The target is a DUF3140 domain-containing protein from Actinomycetes, or possibly one domain of it. Its binding site spans helices and loops, mixing many acidic side chains with small hydrophobic patches.

Target sequence: MAESHVSDELWEEFHAVVNMTSRELADWMVVEASDGGTAVAPDSPELEVGEQVVQILGKRRTDLTPDDIDTMRHVVEQVRTVRGDEPEPEAYDDDVRRMLMSFGHDPLKPAEA

Starting antibody Fv: VH: QVQLVQSGAEVKKPGSSVKVSCKASGGSIRKSPISWVRQAPGQGLEWMGWISLFFETINYAQKFQGRVIITADESSNTAYMELNSLKSEDTAVYYCAKGENKNKKGTVGGPGGQFSIWGQGTMVTVSS VL: DIVLTQTPLSLPVSLGDQASISCRSSQSLLKGGVYYLFHWYLQKPGQSPKLLIYKISKRFSGVPDRFSGSGSGTDFTLKISRVEAEDLGVYFCSQASNFGTTTFGAGTKLELK

Folding the sequences together gives this model.
Amino acid sequence: MAESHVSDELWEEFHAVVNMTSRELADWMVVEASDGGTAVAPDSPELEVGEQVVQILGKRRTDLTPDDIDTMRHVVEQVRTVRGDEPEPEAYDDDVRRMLMSFGHDPLKPAEA
Amino acid sequence: QVQLVQSGAEVKKPGSSVKVSCKASGGSIRKSPISWVRQAPGQGLEWMGWISLFFETINYAQKFQGRVIITADESSNTAYMELNSLKSEDTAVYYCAKGENKNKKGTVGGPGGQFSIWGQGTMVTVSS
Amino acid sequence: DIVLTQTPLSLPVSLGDQASISCRSSQSLLKGGVYYLFHWYLQKPGQSPKLLIYKISKRFSGVPDRFSGSGSGTDFTLKISRVEAEDLGVYFCSQASNFGTTTFGAGTKLELK
């Protein structure tokens, strides 16, 4: 059965797709909410995921909960569904980029190997 | 390069089942979802479902829910599609397909429907 | 439940002609997380389908530059600037949802007059 700890494979994939630091992500989310630039709903699922990613990035690997691991898997799945395995920076429509950035992925940054 | 090689053609009677295999070489089936797509003679493409070992997810097209079982065995690097309660309209070529997983450490493919790699197809004929 | 409608179903051409194939979705592909998951395939007689264009306009490796894809929202187009004999076959459009479900258009047969 799947282990209670995050697998090396998921750990590596999560940190490959999450290319924003916790500070960058938190700062971005504050600017988006305060400026009204995205017309974000109060209970937006994207903001909730972004908040969870910030918390995950602040934890030691050994402190990750099963819910954290589920979030990590979901983030990898969503980013890879949209980006595939494309390594190069790509400009997207604002809505798509905002969705990716809420998962901690800025598609305009160079891809991690 | 990743290649998908499928099991051979089958002739089946109505009411029986068929299980088609899809063996990958040149890359692990864990790295990207495997989809099954069929094509009846002279007809278009019909997606049946997909499995991802990495994401621990299986998804079936609603039309096939309850009749199709998609599985994968990482140790043999092989995916399988089993279709039960066969009818004559199930006569088709059955394909497995996947996205390309480039040679990058840590790269896993998502279910984006970008089928760059296809098996050769398996003809399944259902006749009385 | 997204339906893709291809037109025309048959497109007779002479070699060297321009060709244009349309695909219309029953709902917008710019919202709901399905954005950019729109692809084109070519199936030559007796062969498996082959990926031609992915994410609306990106040519897959080895695809000649006479092929181009465009579109947004509900309307998508594949163009061939100068048809060659190797381009004959059936073209399929496809879309994938952000949860990985896929639908295909019915196909457009590109054939000689």

Antibody residues are marked HC (heavy chain) or LC (light chain) and numbered sequentially along each chain; unmarked residues are the target's. Every structure and binding change here comes from a computational model, and none is measured.

Initially, HC F54 rests against E9, L10 and E13, and HC F55 against V76 and E77. HC R30 and HC K31 form salt bridges with E9, as LC K58 does with E90, while LC Y35 and LC Y36 cover V96. Each design is built on and compared with the reference, the best design so far.

Claim: HC F55R + HC N101R + HC K105I + LC N98Q leaves predicted binding about equal. True or false?

False; it is far worse. The model cannot place this antibody reliably, so its new contacts are unknown. Three mutations affect marginal contacts, making the loss of the HC F55 ring from V76 and E77 a plausible, unproven cause.

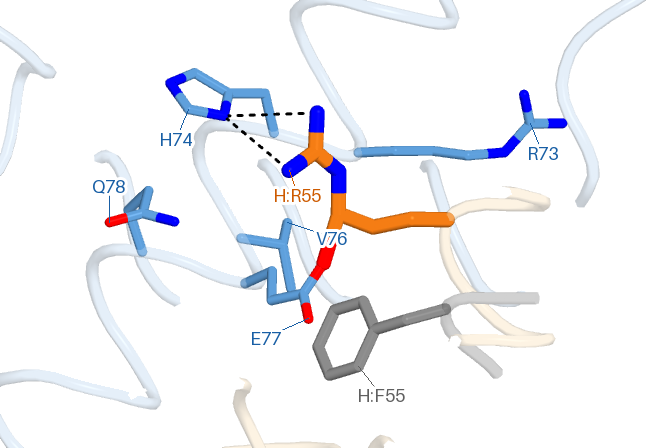
HC F55R is shown near R73, V76 and E77, with the old side chain gray, the new one orange and target residues blue. Throughout, dashed lines are the polar contacts of just the one model drawn; the text counts only contacts that most of the models share.

Does HC K105I + HC G109K + LC Y54P reduce predicted binding?

Yes, sharply, and no dependable pose emerges. The original residues only graze E12, R80 and E86, respectively, so lost contacts explain little. Removing a flexible CDR-H3 glycine or adding a framework proline may strain the backbone.

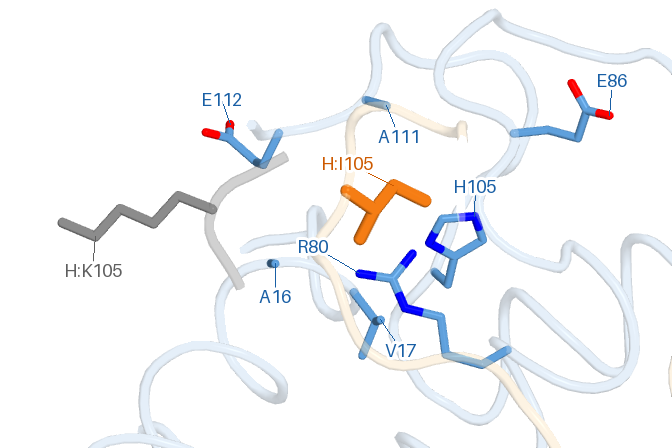
HC K105I is overlaid on the reference pose near A16, V17 and E112.

Is tighter or looser binding expected after HC R30G + HC T107R + HC G110S + LC K58S?

Much looser, with the binding geometry unresolved. The mutations remove the side chains that pair with E9 and E90, probably a costly loss on an acidic surface, though the two CDR-H3 changes could also contribute.

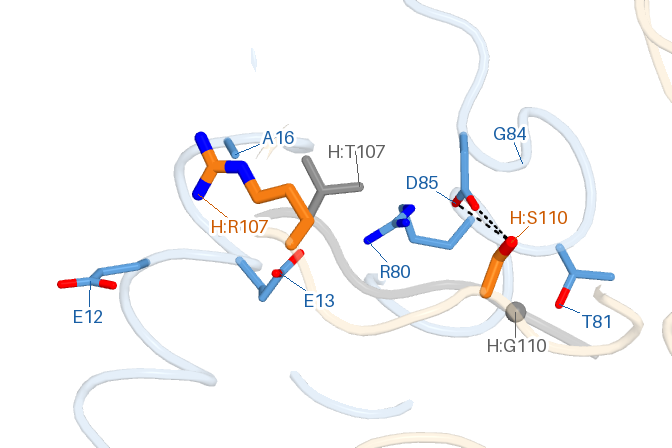
HC T107R and HC G110S appear with E13, R80 and T81.

Is HC S116D + LC L29F + LC N98S a gain, a loss or neutral for predicted binding?

A gain, and this design becomes the reference. In CDR-L3, LC N98 only brushes Q78 and T81, whereas LC S98 makes a backbone hydrogen bond to Q78, perhaps because a smaller side chain lets the loop approach. Packing against D85 also passes from HC K102 to HC N103. The other two positions make no lasting target contact before or after, but may act indirectly.

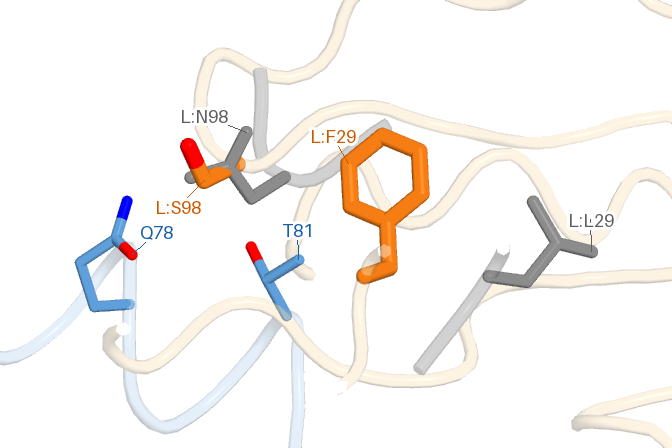
LC N98S and LC L29F are shown with Q78 and T81.

Claim: HC R30E + HC F54N + HC F55Y + HC G112R roughly matches the reference in modelled binding. True or false?

False; modelled binding is far weaker, with no trustworthy placement. Reversing the charge of HC R30 probably repels E9, and asparagine lacks the broad surface that HC F54 offers L10 and its neighbours.

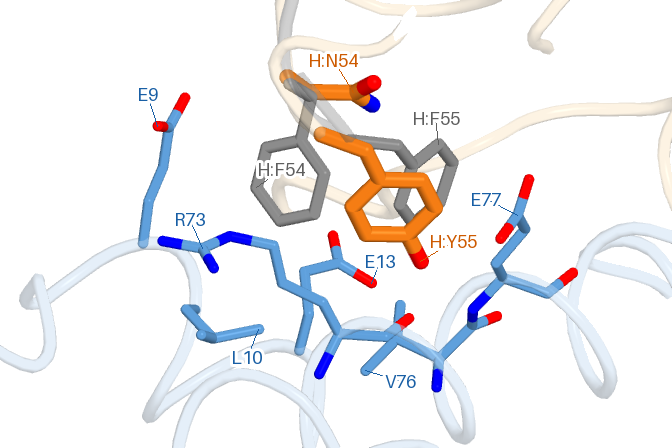
HC F55Y and HC F54N are overlaid on the reference pose beside E9, L10, E13, V76 and E77.

Does HC N103H + HC T107N + HC V108K reduce computed binding?

Yes, greatly, and the pose becomes uncertain. In the reference, HC N103 hydrogen-bonds to D85, HC T107 leans on R80 and D85, and HC V108 meets E13 through packing and a backbone hydrogen bond. Changing all three may unseat CDR-H3.

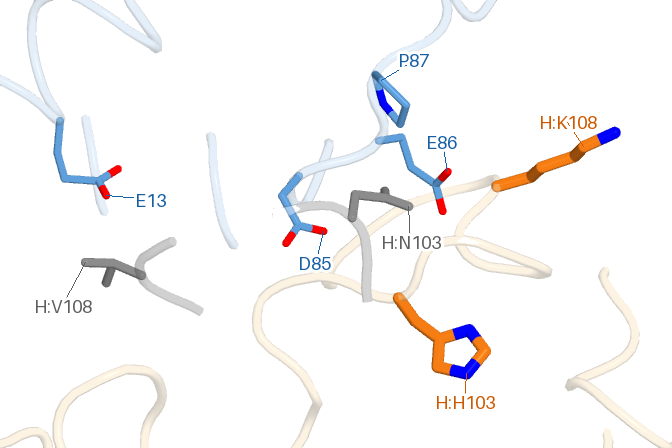
HC N103H and HC V108K are overlaid on the reference pose near E13, D85 and P87.

Is predicted binding tighter or looser after HC F55L + LC Y35N + LC Y36V?

Far looser, without a reliable complex to inspect. Three aromatic rings disappear: one from V76 and E77, and two from the patch around V96. The smaller replacements probably cover these surfaces poorly.

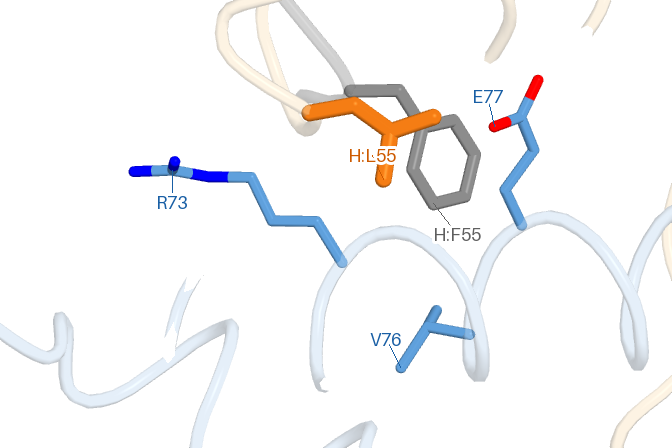
HC F55L appears beside R73, V76 and E77.

Would you label HC F54A + HC G112Y + LC L30F a predicted gain, loss or neutral change?

A large loss, and the model settles on no clear pose. Alanine removes the ring lying against E9, L10 and E13. Added bulk at the other positions, which originally skim T81 and D95, may also interfere.

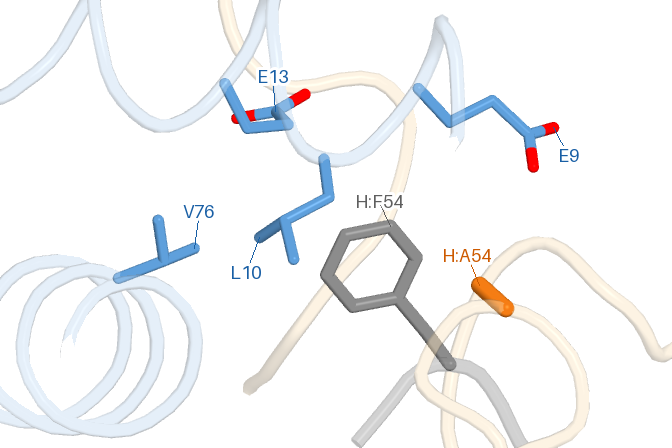
HC F54A is shown with E9, L10, E13 and V76.

Claim: HC N103H + HC T107R + LC G32K + LC Y36H is predicted to bind about as well as the reference. True or false?

False; predicted binding is far better, and this design becomes the reference. The pose shifts. HC H103 gives up asparagine's hydrogen bonds to D85 for one to E112, staying against P87. HC R107 trades threonine's packing at R80 and D85 for E13 and A16, and forms a salt bridge with E112. That attraction may offset its closeness to the positive R80.

In CDR-L1, LC K32 reaches T38, where glycine only grazes E46. LC H36 keeps tyrosine's contact with V96, adds packing against V82 and Y92, and hydrogen-bonds to the V82 backbone. Elsewhere, HC T57 gains a hydrogen bond to E77 and HC F55 reaches R80, while losses include a salt bridge from HC E56 to R73. No single mutation can take the credit: both HC mutations also occur in earlier losing designs, so their companions evidently matter.

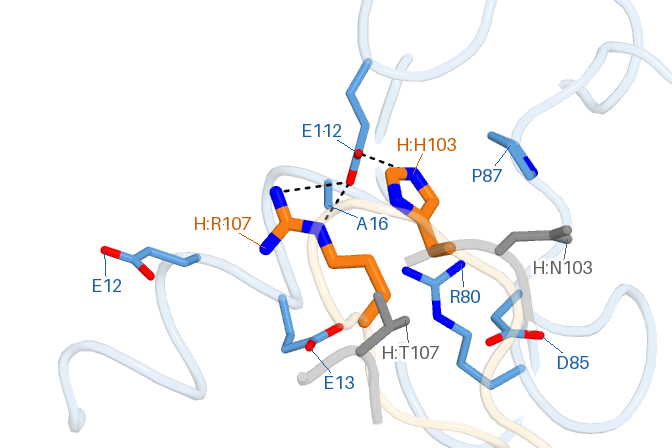
HC T107R and HC N103H appear among E13, A16, R80, D85, P87 and E112.

Does HC F54W + HC T57V + HC R107N reduce predicted binding?

Yes, by a wide margin. Tryptophan keeps phenylalanine's contacts, adding V76 and a hydrogen bond to E9. However, valine lacks the hydroxyl for bonding to E77, and asparagine exchanges arginine's packing and E112 salt bridge for a backbone hydrogen bond to E13. These losses may outweigh the additions, or the larger ring may itself fit poorly.

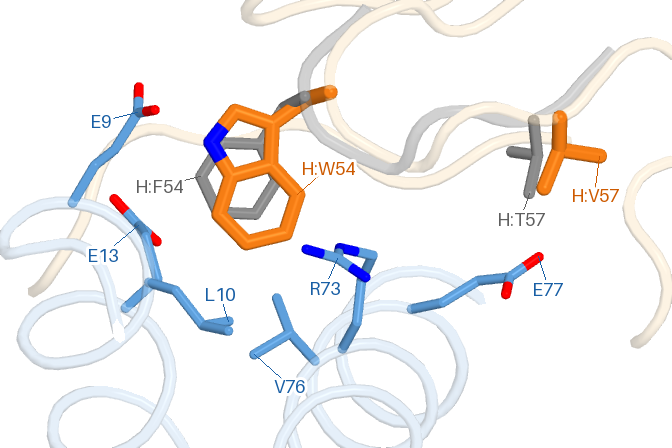
HC F54W and HC T57V are shown with E9, L10, E13, V76 and E77.

Is modelled binding tighter or looser after HC F55I + LC Y35H + LC K58D?

Much looser. In a shifted pose, HC I55 touches R73 and E77 but misses V76 and R80. LC D58 loses the salt bridge to E90, as expected of two acids, while LC H35 preserves the hydrogen bond to D93. Some contacts appear elsewhere, but HC K31 parts from E9 and HC T57 loses its E77 bond, suggesting that the disruption spreads.

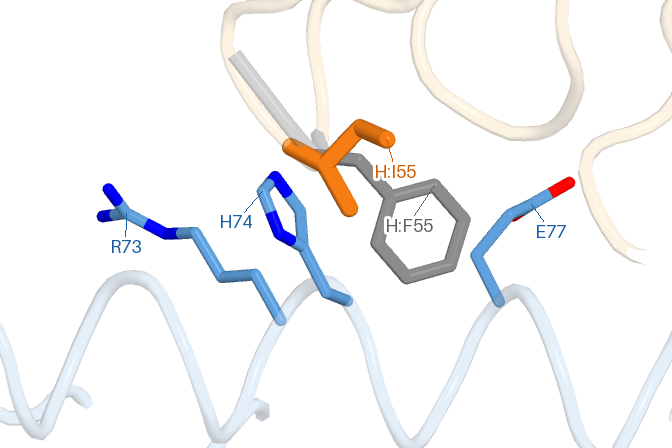
HC F55I appears near R73, H74 and E77, with the reference laid onto the new pose.

Does HC K105M + HC R107I + LC Y35F + LC K55N count as a gain, a loss or neutral for computed binding?

A heavy loss, leaving no credible pose. Isoleucine cannot form arginine's salt bridge to E112, phenylalanine lacks the hydroxyl for D93, and asparagine may be too short to reach the R83 backbone as LC K55 does. Any of these could contribute.

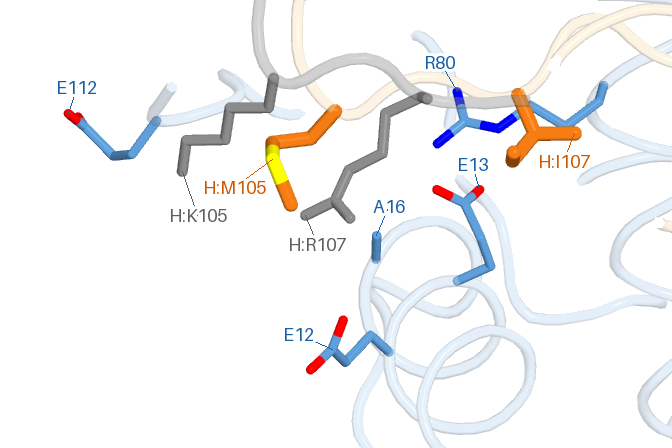
HC R107I and HC K105M are shown near E13, A16 and E112.

Claim: HC F54K + HC T57R + LC Y35R leaves predicted binding about unchanged. True or false?

False; it falls steeply, and the antibody's placement is unclear. Long, positive side chains replace the ring against L10 and the hydrogen-bond partners of E77 and D93. Opposite charge apparently cannot substitute for local fit.

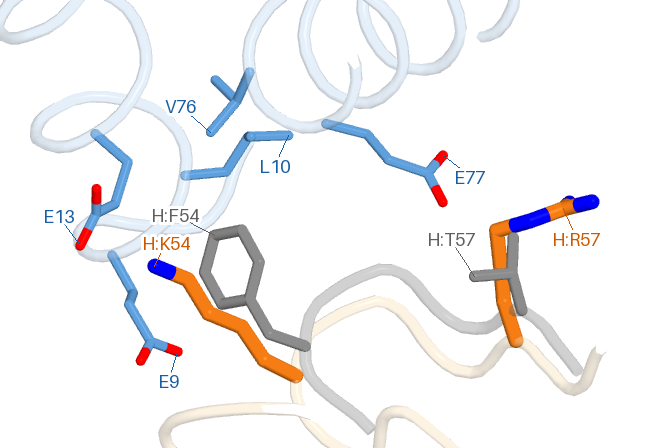
HC F54K and HC T57R are overlaid on the reference pose near E9, L10, E13 and E77.

Does HC F55L + HC R107K + HC G113A reduce modelled binding?

Yes, severely, with no firm pose. Leucine stays hydrophobic but lacks the flat face lying on V76, E77 and R80, and lysine stays positive but offers E112 fewer hydrogen-bonding options. HC G113 has no stable target contact, yet alanine could stiffen its loop, so the cause remains open.

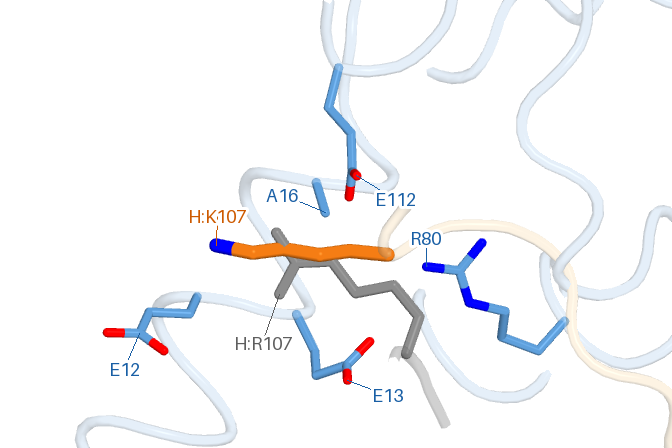
HC R107K is overlaid on the reference pose beside E13, A16, R80 and E112.

The best design overall combines HC S116D + LC L29F + LC N98S with HC N103H + HC T107R + LC G32K + LC Y36H. It is predicted to bind far better than the start, through a confidently modelled interface.

Final sequence: VH: QVQLVQSGAEVKKPGSSVKVSCKASGGSIRKSPISWVRQAPGQGLEWMGWISLFFETINYAQKFQGRVIITADESSNTAYMELNSLKSEDTAVYYCAKGENKHKKGRVGGPGGQFDIWGQGTMVTVSS VL: DIVLTQTPLSLPVSLGDQASISCRSSQSFLKKGVYHLFHWYLQKPGQSPKLLIYKISKRFSGVPDRFSGSGSGTDFTLKISRVEAEDLGVYFCSQASSFGTTTFGAGTKLELK

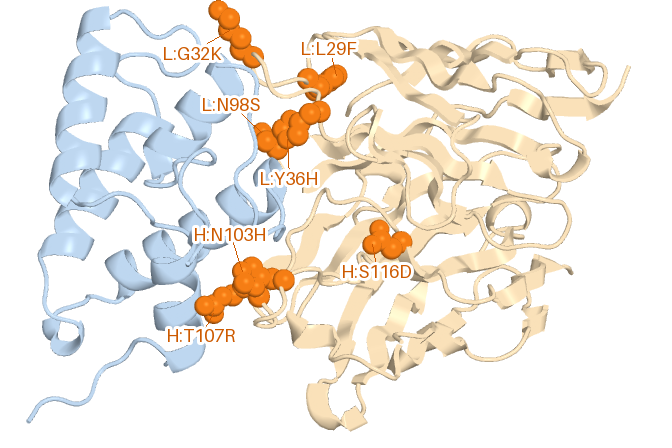
The whole final complex shows the target in pale blue, the antibody in pale orange and side chains that differ from the start as orange spheres.

The predictions favor phenylalanines at HC 54 and HC 55 against the target's helices, histidine at HC 103 and arginine at HC 107 facing E112, and a hydrogen-bonding ring at LC 36 among V82, Y92 and V96. They also favor positive residues with specific acidic partners: HC R30 and HC K31 with E9, LC K31 with E46, and LC K58 with E90. Hydroxyls at HC 57 and LC 35 serve E77 and D93, while HC V108 holds E13 and R80 through its backbone. Because mutations come in groups, each preference is an inference, but the predictions argue against replacing the CDR-H2 rings, stripping charges from their partners, substituting CDR-H3 glycines, or adding positive charge at the expense of packing.